The surface this nanobody covered was mostly made of loops: an acidic corner, a run of small polar residues leading into a leucine and a tyrosine, and a second leucine nearby, with a helix at the edge. It belonged to an IrrE N-terminal-like domain-containing protein from Eubacteriales. Every structure and every verdict on binding here came from prediction, and none from measurement.

The target: MNIPEIVRIGGVKYEVRYEEGLNNGTSLAYGHIDYDKTMIRLAPGLQSKQGECKTLLHEILHGVSKHFDLEIENDENTIDALARGLYMVIVDNPEMFGVVPQL

The starting nanobody: QVQLVESGGGLVQAGGSLRLSCTASGRTSSVRAFAWFRQAPGKEREFLATVVWGNGKTYYMDSVKGRFTISRDKGKNTVYLQMDSLKPEDTAVYYCTALSEDYPYKNYWGQGTQVTVSS

Co-folded model of the target and the binder:
């Protein structure tokens, strides 16, 4: 699984960028979603490629949760468990995720 | 779990220097980065500097670049903050934090050490 330059969440394009010294102002982070700037930032050099993919899914789930006003958006433990679980489903079932949905 | 203990805070005159230390214990092999934050009275916690544990790469906020230096000693599981040319606005509680792979998105925090810079 590769890190894309753009992720679409609820019709919004989020740019994906690496940022040195990534933090959210009050704590260090592996990743961060910025809703105002429509950007997902990833910390370089801290994780394996697999770890970066899980981090990206974590931020995507924040974005999805925000889009639907879900309470879990404020629950980092739940978001991260879902991200790790979804990552395993995706990598274990590539045929399911390799098919482009029809419009 | 990772435990962090800061030391080296105190009272210093403006223009002076201090060196803070932060020693990590517990499951330190899972730590990927260390950073220093500070919190002045009535303000939110503020990021200062970080060091990548594996390769020693550093990043600083513009407000402290050139005055503060973060460094590490992997053999002692210790991170330092050398603070030079201190100003009264640097008065705050200084916190060491660590980002670990064991608990994604969880920062471990020290208890803090007070730095007071008199004019």
């Amino acid at each position: 699984m590769n890190i894309p330059e753009i992720v679409r969440i609820g019709g919004v394009k989020y740019e994906v960028r690496y940022e040195e010294g990534l933090n959210n102002g009050t704590s260090l982070a592996y990743g961060h979603i910025d809703y105002d700037k429509t950007m997902i930032r990833l910390a370089p050099g801290l994780q394996s490629k697999q770890g970066e993919c899980k981090t990206l899914l974590h931020e995507i789930l924040h974005g999805v949760s925000k889009h639907f006003d879900l309470e879990i958006e404020n629950d980092e433990n739940t978001i991260d468990a879902l991200a790790r679980g979804l990552y395993m489903v995706i990598v274990d079932n590539p045929e399911m995720f390799g098919v482009v949905p029809q419009l | 779990q990772v435990q962090l203990v800061e030391s080296g805070g105190g009272l210093v005159q403006a223009g002076g220097s201090l060196r803070l230390s932060c020693t990590a214990s517990g499951r330190t092999s899972s730590v990927r980065a260390f950073a220093w934050f500070r919190q002045a009275p009535g303000k939110e916690r503020e990021f200062l500097a970080t060091v990548v544990w594996g390769n020693g790469k550093t990043y600083y906020m513009d407000s402290v670049k050139g005055r503060f230096t973060i460094s590490r000693d992997k053999g002692k599981n210790t991170v330092y903050l050398q603070m030079d040319s201190l100003k009264p606005e640097d008065t705050a509680v200084y916190y060491c934090t660590a980002l670990s792979e064991d608990y994604p998105y969880k920062n471990y925090w020290g208890q803090g050490t007070q730095v007071t810079v008199s004019s």

Numbering runs sequentially along each chain, without an antibody scheme. At the start, the binder's CDR3 lay along target Ser27 to Tyr30, its CDR2 reached target Glu20, Gly21 and Leu46, and its framework aromatics covered target Asn23, Thr26 and Ser27. A script chose the replacements, all in the binder. Each candidate was built from and compared with the best design so far, the template.

The first candidate, Tyr59Gly/Leu99Gln, scored far below the template and could not be placed reliably on the target. Binder Tyr59 had rested against target Glu20 and Gly21, and binder Leu99 against target Leu28, Ala29 and Tyr30. Deleting one side chain and making the other polar probably undermined both patches.

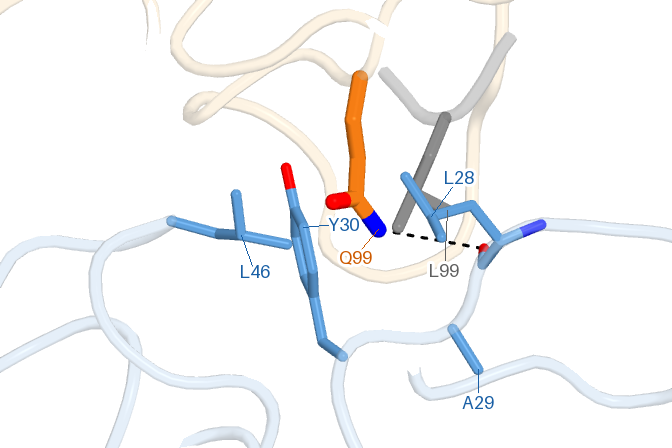
Leu99Gln beside target Leu28, Ala29, Tyr30 and Leu46, with the old side chain gray, the new one orange and the target's residues blue. These views use one predicted model apiece and draw its polar contacts as dashes; the discussion ignores those that don't recur across predictions.

With Phe34Tyr/Lys57Gln/Leu99Tyr, predicted affinity was much lower, and the model settled on no dependable complex. Glutamine could not replace the charge in Lys57's salt bridge to target Glu20, and tyrosine may have been too bulky at binder position 99. Binder Phe34 had only grazed target Leu28.

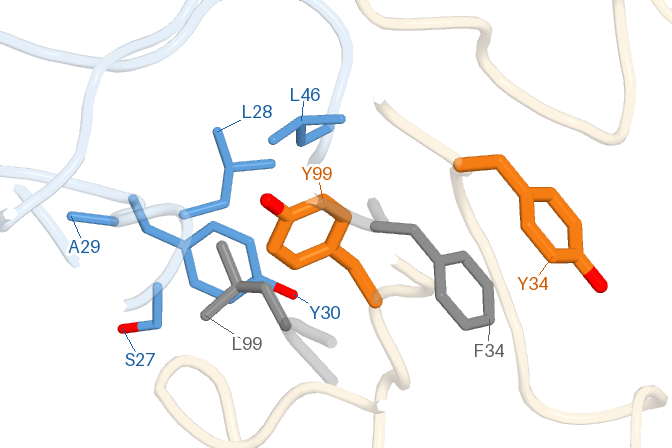
Leu99Tyr and Phe34Tyr near target Ser27, Leu28, Ala29, Tyr30 and Leu46.

Val52Thr/Tyr59Phe/Leu99Ile came out far ahead in the prediction and became the template. Each new residue kept its predecessor's partners, including target Leu46 for Thr52. Elsewhere, binder Phe37 gained target Gly25, Phe47 gained Gly21 and Tyr103 gained Arg84, while binder Tyr105 left target Asp80 and Asn107 stopped packing against Leu28. These small changes of shape seemed to reseat the nanobody, though none could be credited alone.

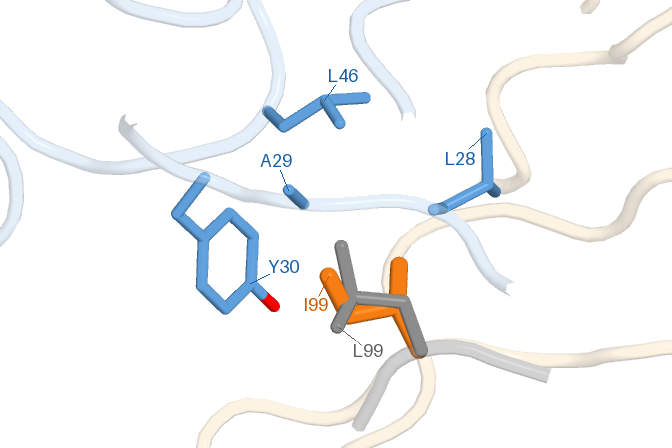
Leu99Ile against target Leu28, Ala29, Tyr30 and Leu46.

Lys57Asp/Ile99Thr/Asn107Asp was predicted to be very harmful, leaving no trustworthy binding position. Aspartate put a negative charge where lysine had paired with target Glu20, which would be expected to repel. Threonine kept isoleucine's branching with less hydrophobic surface, and another acid replaced the asparagine beside target Ser27.

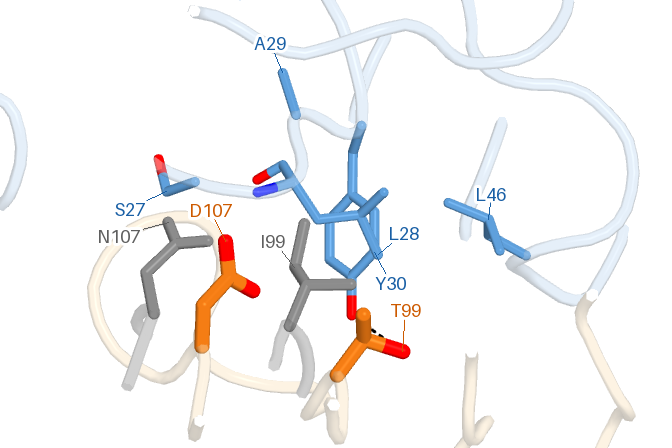
Ile99Thr and Asn107Asp near target Ser27, Leu28, Ala29, Tyr30 and Leu46.

The next candidate, Phe34Leu/Thr97Asn/Ile99Phe, weakened the modelled interaction. Binder positions 34 and 97 had little contact before or after. Phe99 retained isoleucine's partners and reached target Leu46, but binder Ala33 lost that leucine, and binder Phe37 and Phe47 exchanged the target's glycines for Leu28. The larger ring may have pushed the binder out of register.

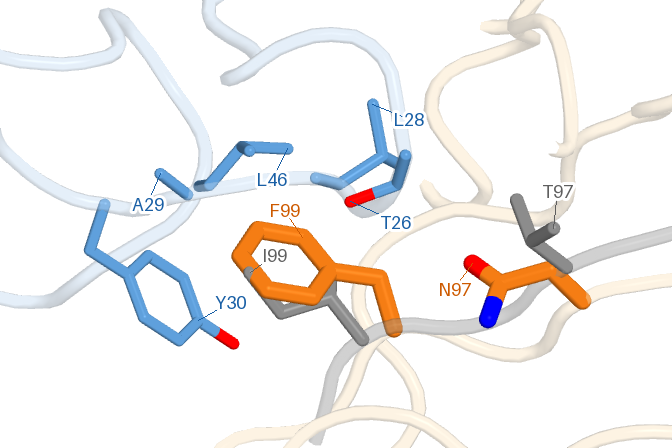
Ile99Phe and Thr97Asn with target Thr26, Leu28, Ala29, Tyr30 and Leu46.

Arg32Tyr/Phe34Ile/Tyr103Ala fell far behind in the prediction, with the complex unresolved. Binder Arg32 had leaned on target Tyr30, and binder Tyr103 on target Ala81 and Arg84, a reach alanine could not match. Phe34 contributed little directly, so its replacement might have acted through the nanobody's own core.

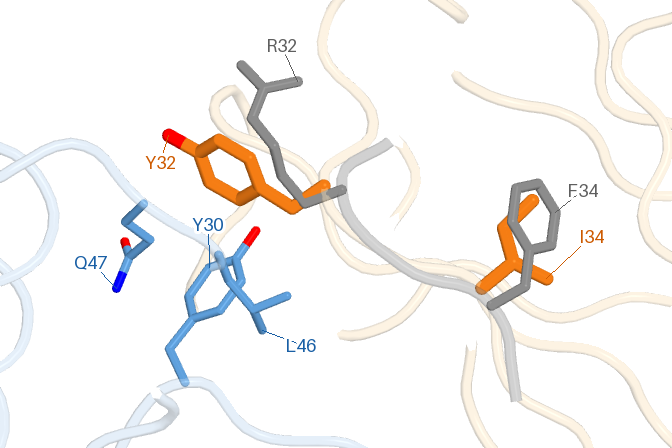
Arg32Tyr and Phe34Ile near target Tyr30, Leu46 and Gln47.

For Ser30Asp/Phe59Tyr/Ile99Leu, predicted affinity was lower. Binder position 30 made no lasting contact either way, while the other two replacements restored starting residues with the same partners. The binder's added contacts with target Gly21, Gly25 and Arg84 disappeared again, suggesting that Phe59, Ile99 or both supported the improved seating.

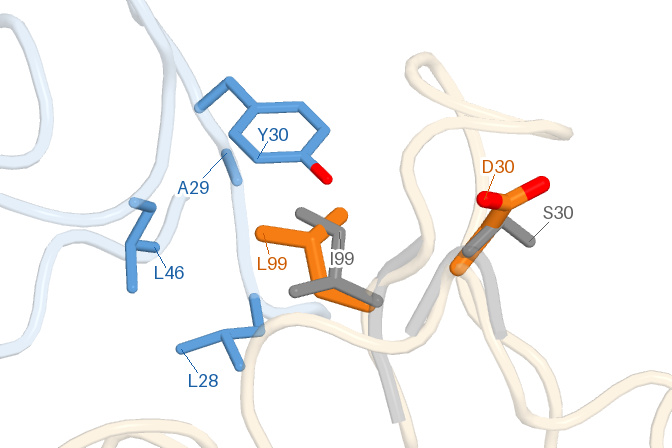
Ile99Leu and Ser30Asp, shown with target Leu28, Ala29, Tyr30 and Leu46.

Phe34Leu/Ile99Ala/Glu101Asp scored far below the template. Leu34, like the phenylalanine, merely brushed target Leu28, and Ala99 no longer reached target Ala29. Binder Glu101 had hydrogen-bonded to target Gln47 and, through the backbone, to Tyr30; aspartate lost both bonds. Shortening two CDR3 side chains plausibly loosened the loop's hold.

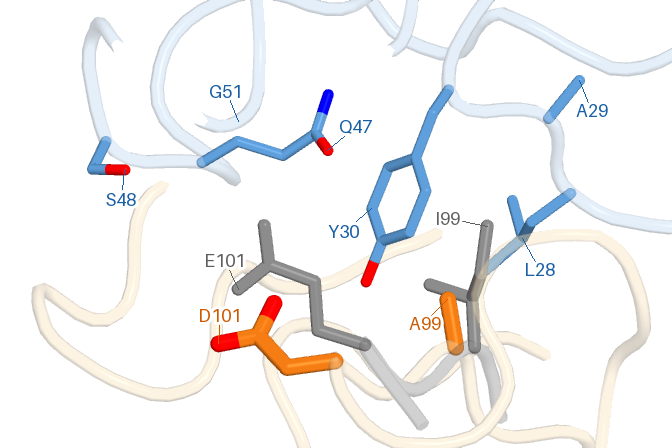
Ile99Ala and Glu101Asp among target Leu28, Ala29, Tyr30, Gln47, Ser48 and Gly51.

With Thr28Ile/Arg32Lys/Lys57Arg, the modelled interaction got stronger, and all three replacements entered the template. Binder position 28 stayed clear of the target, and Lys32 only skimmed target Tyr30 and Leu46. Arg57 preserved the salt bridge to target Glu20. Arginine's broad charged tip can suit a carboxylate well, but the contacts alone did not explain the gain.

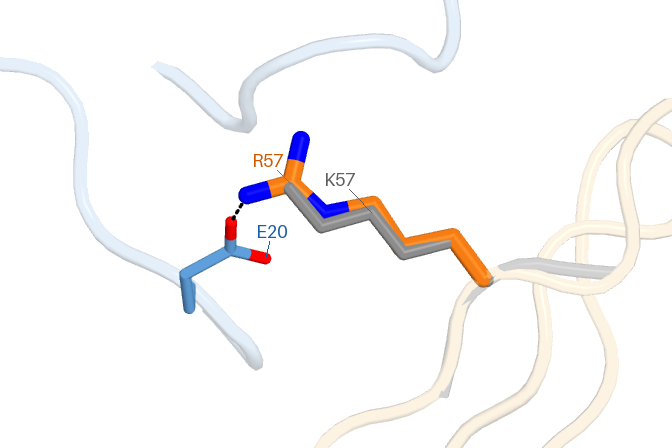
Lys57Arg facing target Glu20.

Arg57Tyr/Phe59Ile/Tyr103Gln made the modelled interaction much weaker. Tyr57 touched target Glu20 without pairing charges, Ile59 lost target Gly21, and Gln103 let go of target Arg84. Binder Lys106 also lost a salt bridge to target Asp80. Flat rings can lie closely over glycine and along arginine, so losing them may have compounded the missing charge.

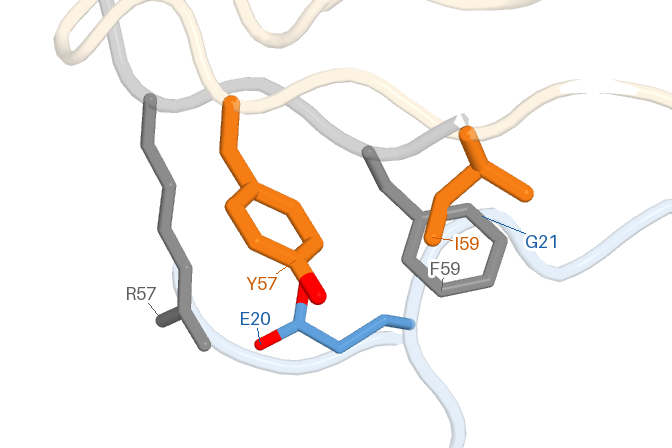
Phe59Ile and Arg57Tyr beside target Glu20 and Gly21.

Predicted affinity dropped sharply for Ile99Ser/Tyr103Ser/Asn107Glu, and no convincing arrangement emerged. Small polar serines replaced the side chains covering target Leu28 to Tyr30 and Arg84, while a charge arrived beside target Ser27. CDR3 was probably left with too little surface to bury.

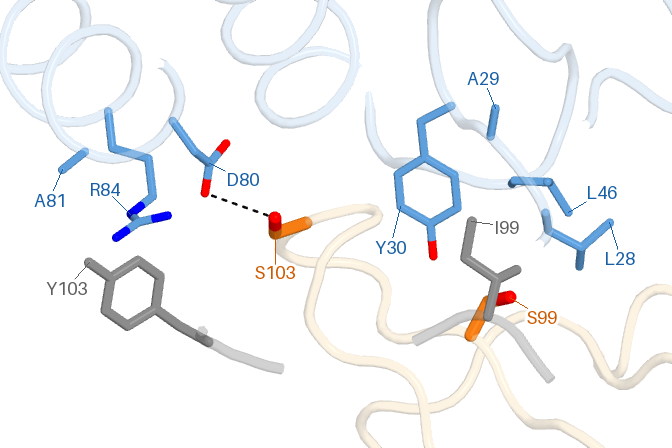
Ile99Ser and Tyr103Ser with target Leu28, Ala29, Tyr30, Leu46, Asp80, Ala81 and Arg84.

Thr52Asn/Ile99Asn/Tyr103Trp came out far behind in the prediction. Asn52 added a hydrogen bond to the backbone of target Gly45, and Trp103 spread over target Asp80, Ala81 and Arg84. However, Asn99 lost target Ala29, and binder Lys106 lost its salt bridge. The new contacts perhaps could not offset a polar amide against the hydrophobic center.

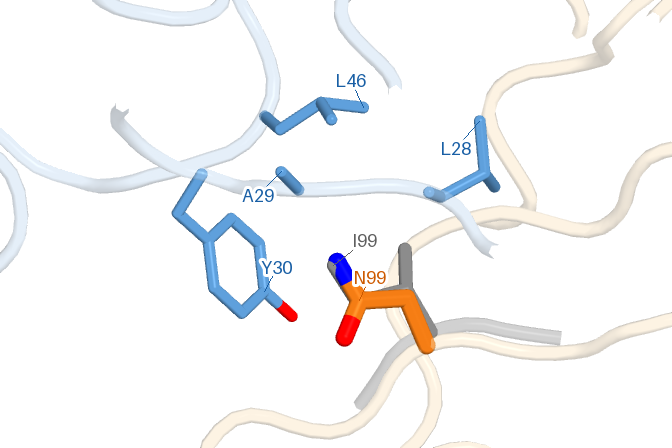
Ile99Asn against target Leu28, Ala29, Tyr30 and Leu46.

Ala33Asp/Phe34Tyr/Glu101Gln was predicted to be strongly harmful, and the nanobody's placement became uncertain. Binder Ala33 had sat against target Leu46, a costly place to bury a charge. Glutamine could in principle have kept Glu101's hydrogen bond to target Gln47, making Asp33 a plausible culprit, although Tyr34 could also have contributed.

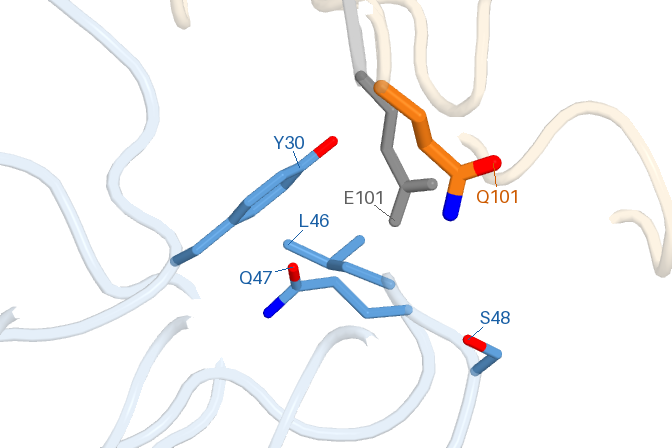
Glu101Gln near target Tyr30, Leu46, Gln47 and Ser48.

Ser30Asp/Tyr105Ala scored above the template and took its place. Binder position 30 again made no persistent contact. Tyr105 had lacked a steady partner too, whereas Ala105 nestled against target Tyr30. Binder Asp102 gained hydrogen bonds to target Gln47 and Ser48, while binder Lys106 gave up target Tyr30 and Asp80. Removing the ring may have let CDR3 settle differently, though neither replacement was tested alone.

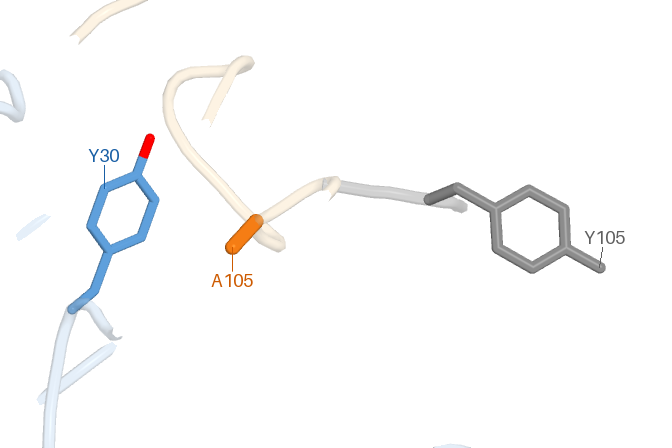
Tyr105Ala beside target Tyr30, with the old binder laid onto the new pose.

Thr50Asn/Phe59Lys/Asn107Leu left predicted affinity far lower and the binding position in doubt. Binder Thr50 had lightly touched target Gly21 and Leu28. Lysine offered a charge near target Glu20 but removed the ring over Gly21, and leucine brought a nonpolar group to target Ser27. Any of these could have disturbed the fit.

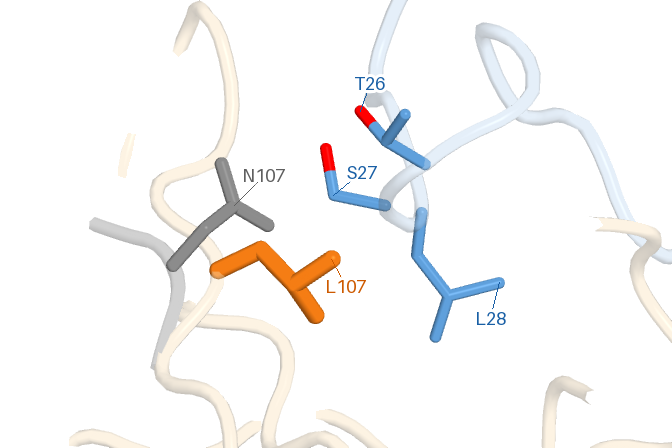
Asn107Leu near target Thr26, Ser27 and Leu28, with the variant laid onto the earlier design's pose.

With Arg57Tyr/Asp102Asn, the modelled interaction became much weaker. Tyr57 hydrogen-bonded to target Glu20, but the salt bridge and arginine's bond to the backbone of target Pro44 were gone. Asp102 had bonded to target Gln47, Ser48 and Gly51; asparagine kept Gln47 and turned toward Tyr30, Thr55 and Arg84. Binder Glu101 and Tyr103 lost hydrogen bonds to target Tyr30 and His58, respectively. Both charges may have helped hold their loops in place.

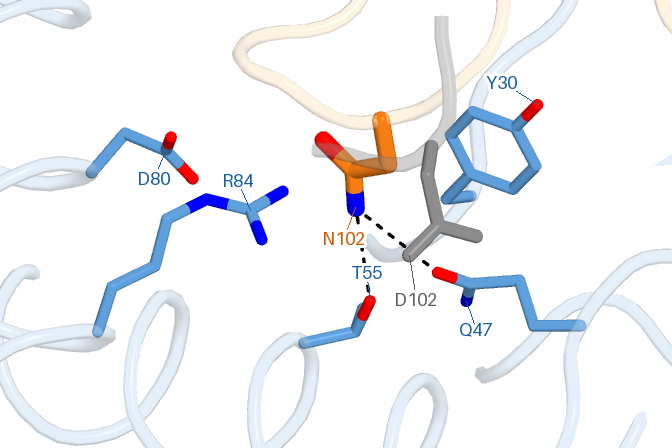
Asp102Asn among target Tyr30, Gln47, Thr55, Asp80 and Arg84, with the old binder laid onto the new pose.

The best design overall was therefore the Ser30Asp/Tyr105Ala candidate, which scored far above the start and had a confidently predicted interface. In full, it carried Thr28Ile/Ser30Asp/Arg32Lys/Val52Thr/Lys57Arg/Tyr59Phe/Leu99Ile/Tyr105Ala.

Its sequence: QVQLVESGGGLVQAGGSLRLSCTASGRISDVKAFAWFRQAPGKEREFLATVTWGNGRTFYMDSVKGRFTISRDKGKNTVYLQMDSLKPEDTAVYYCTAISEDYPAKNYWGQGTQVTVSS

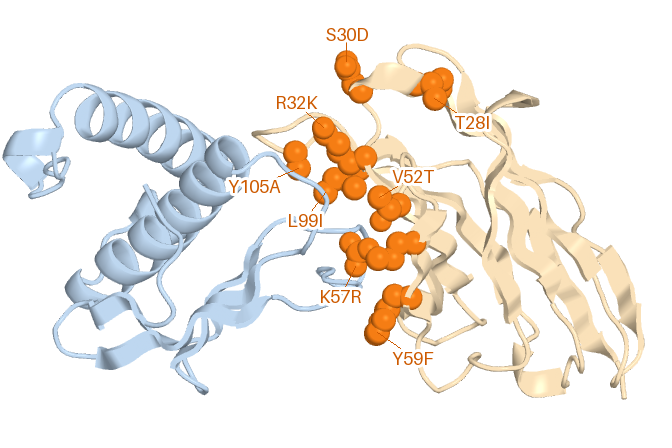
The whole final complex, with the target pale blue, the binder pale orange and side chains that differ from the start as orange spheres.

So what did this target want? Since replacements always came in groups, each preference remains an inference. At the center, the predictions favored a medium-sized aliphatic side chain at binder position 99, isoleucine in the best design, against target Leu28, Ala29 and Tyr30. At the acidic corner, they favored a positive charge at binder position 57 for target Glu20, with phenylalanine at 59 over Gly21.

Around these, the favored design placed small binder residues at 33 and 52 against target Leu46, and at 105 against target Tyr30. Binder Ser100 and Glu101 made backbone hydrogen bonds to that tyrosine, Asp102 bonded to the target's Gln47 to Gly51 stretch, and Tyr103 reached the helices at His58, Asp80 and Arg84. Binder Phe37, Phe47, Asn107 and Trp109 covered the target loop from Gly21 to Ser27.

The predictions argued against polar, tiny or aromatic residues at binder position 99, a neutral or acidic residue at 57, a charge at 33, and losing the ring at 59 or 103. They favored a close, well-seated fit, for which extra contacts elsewhere were no dependable substitute.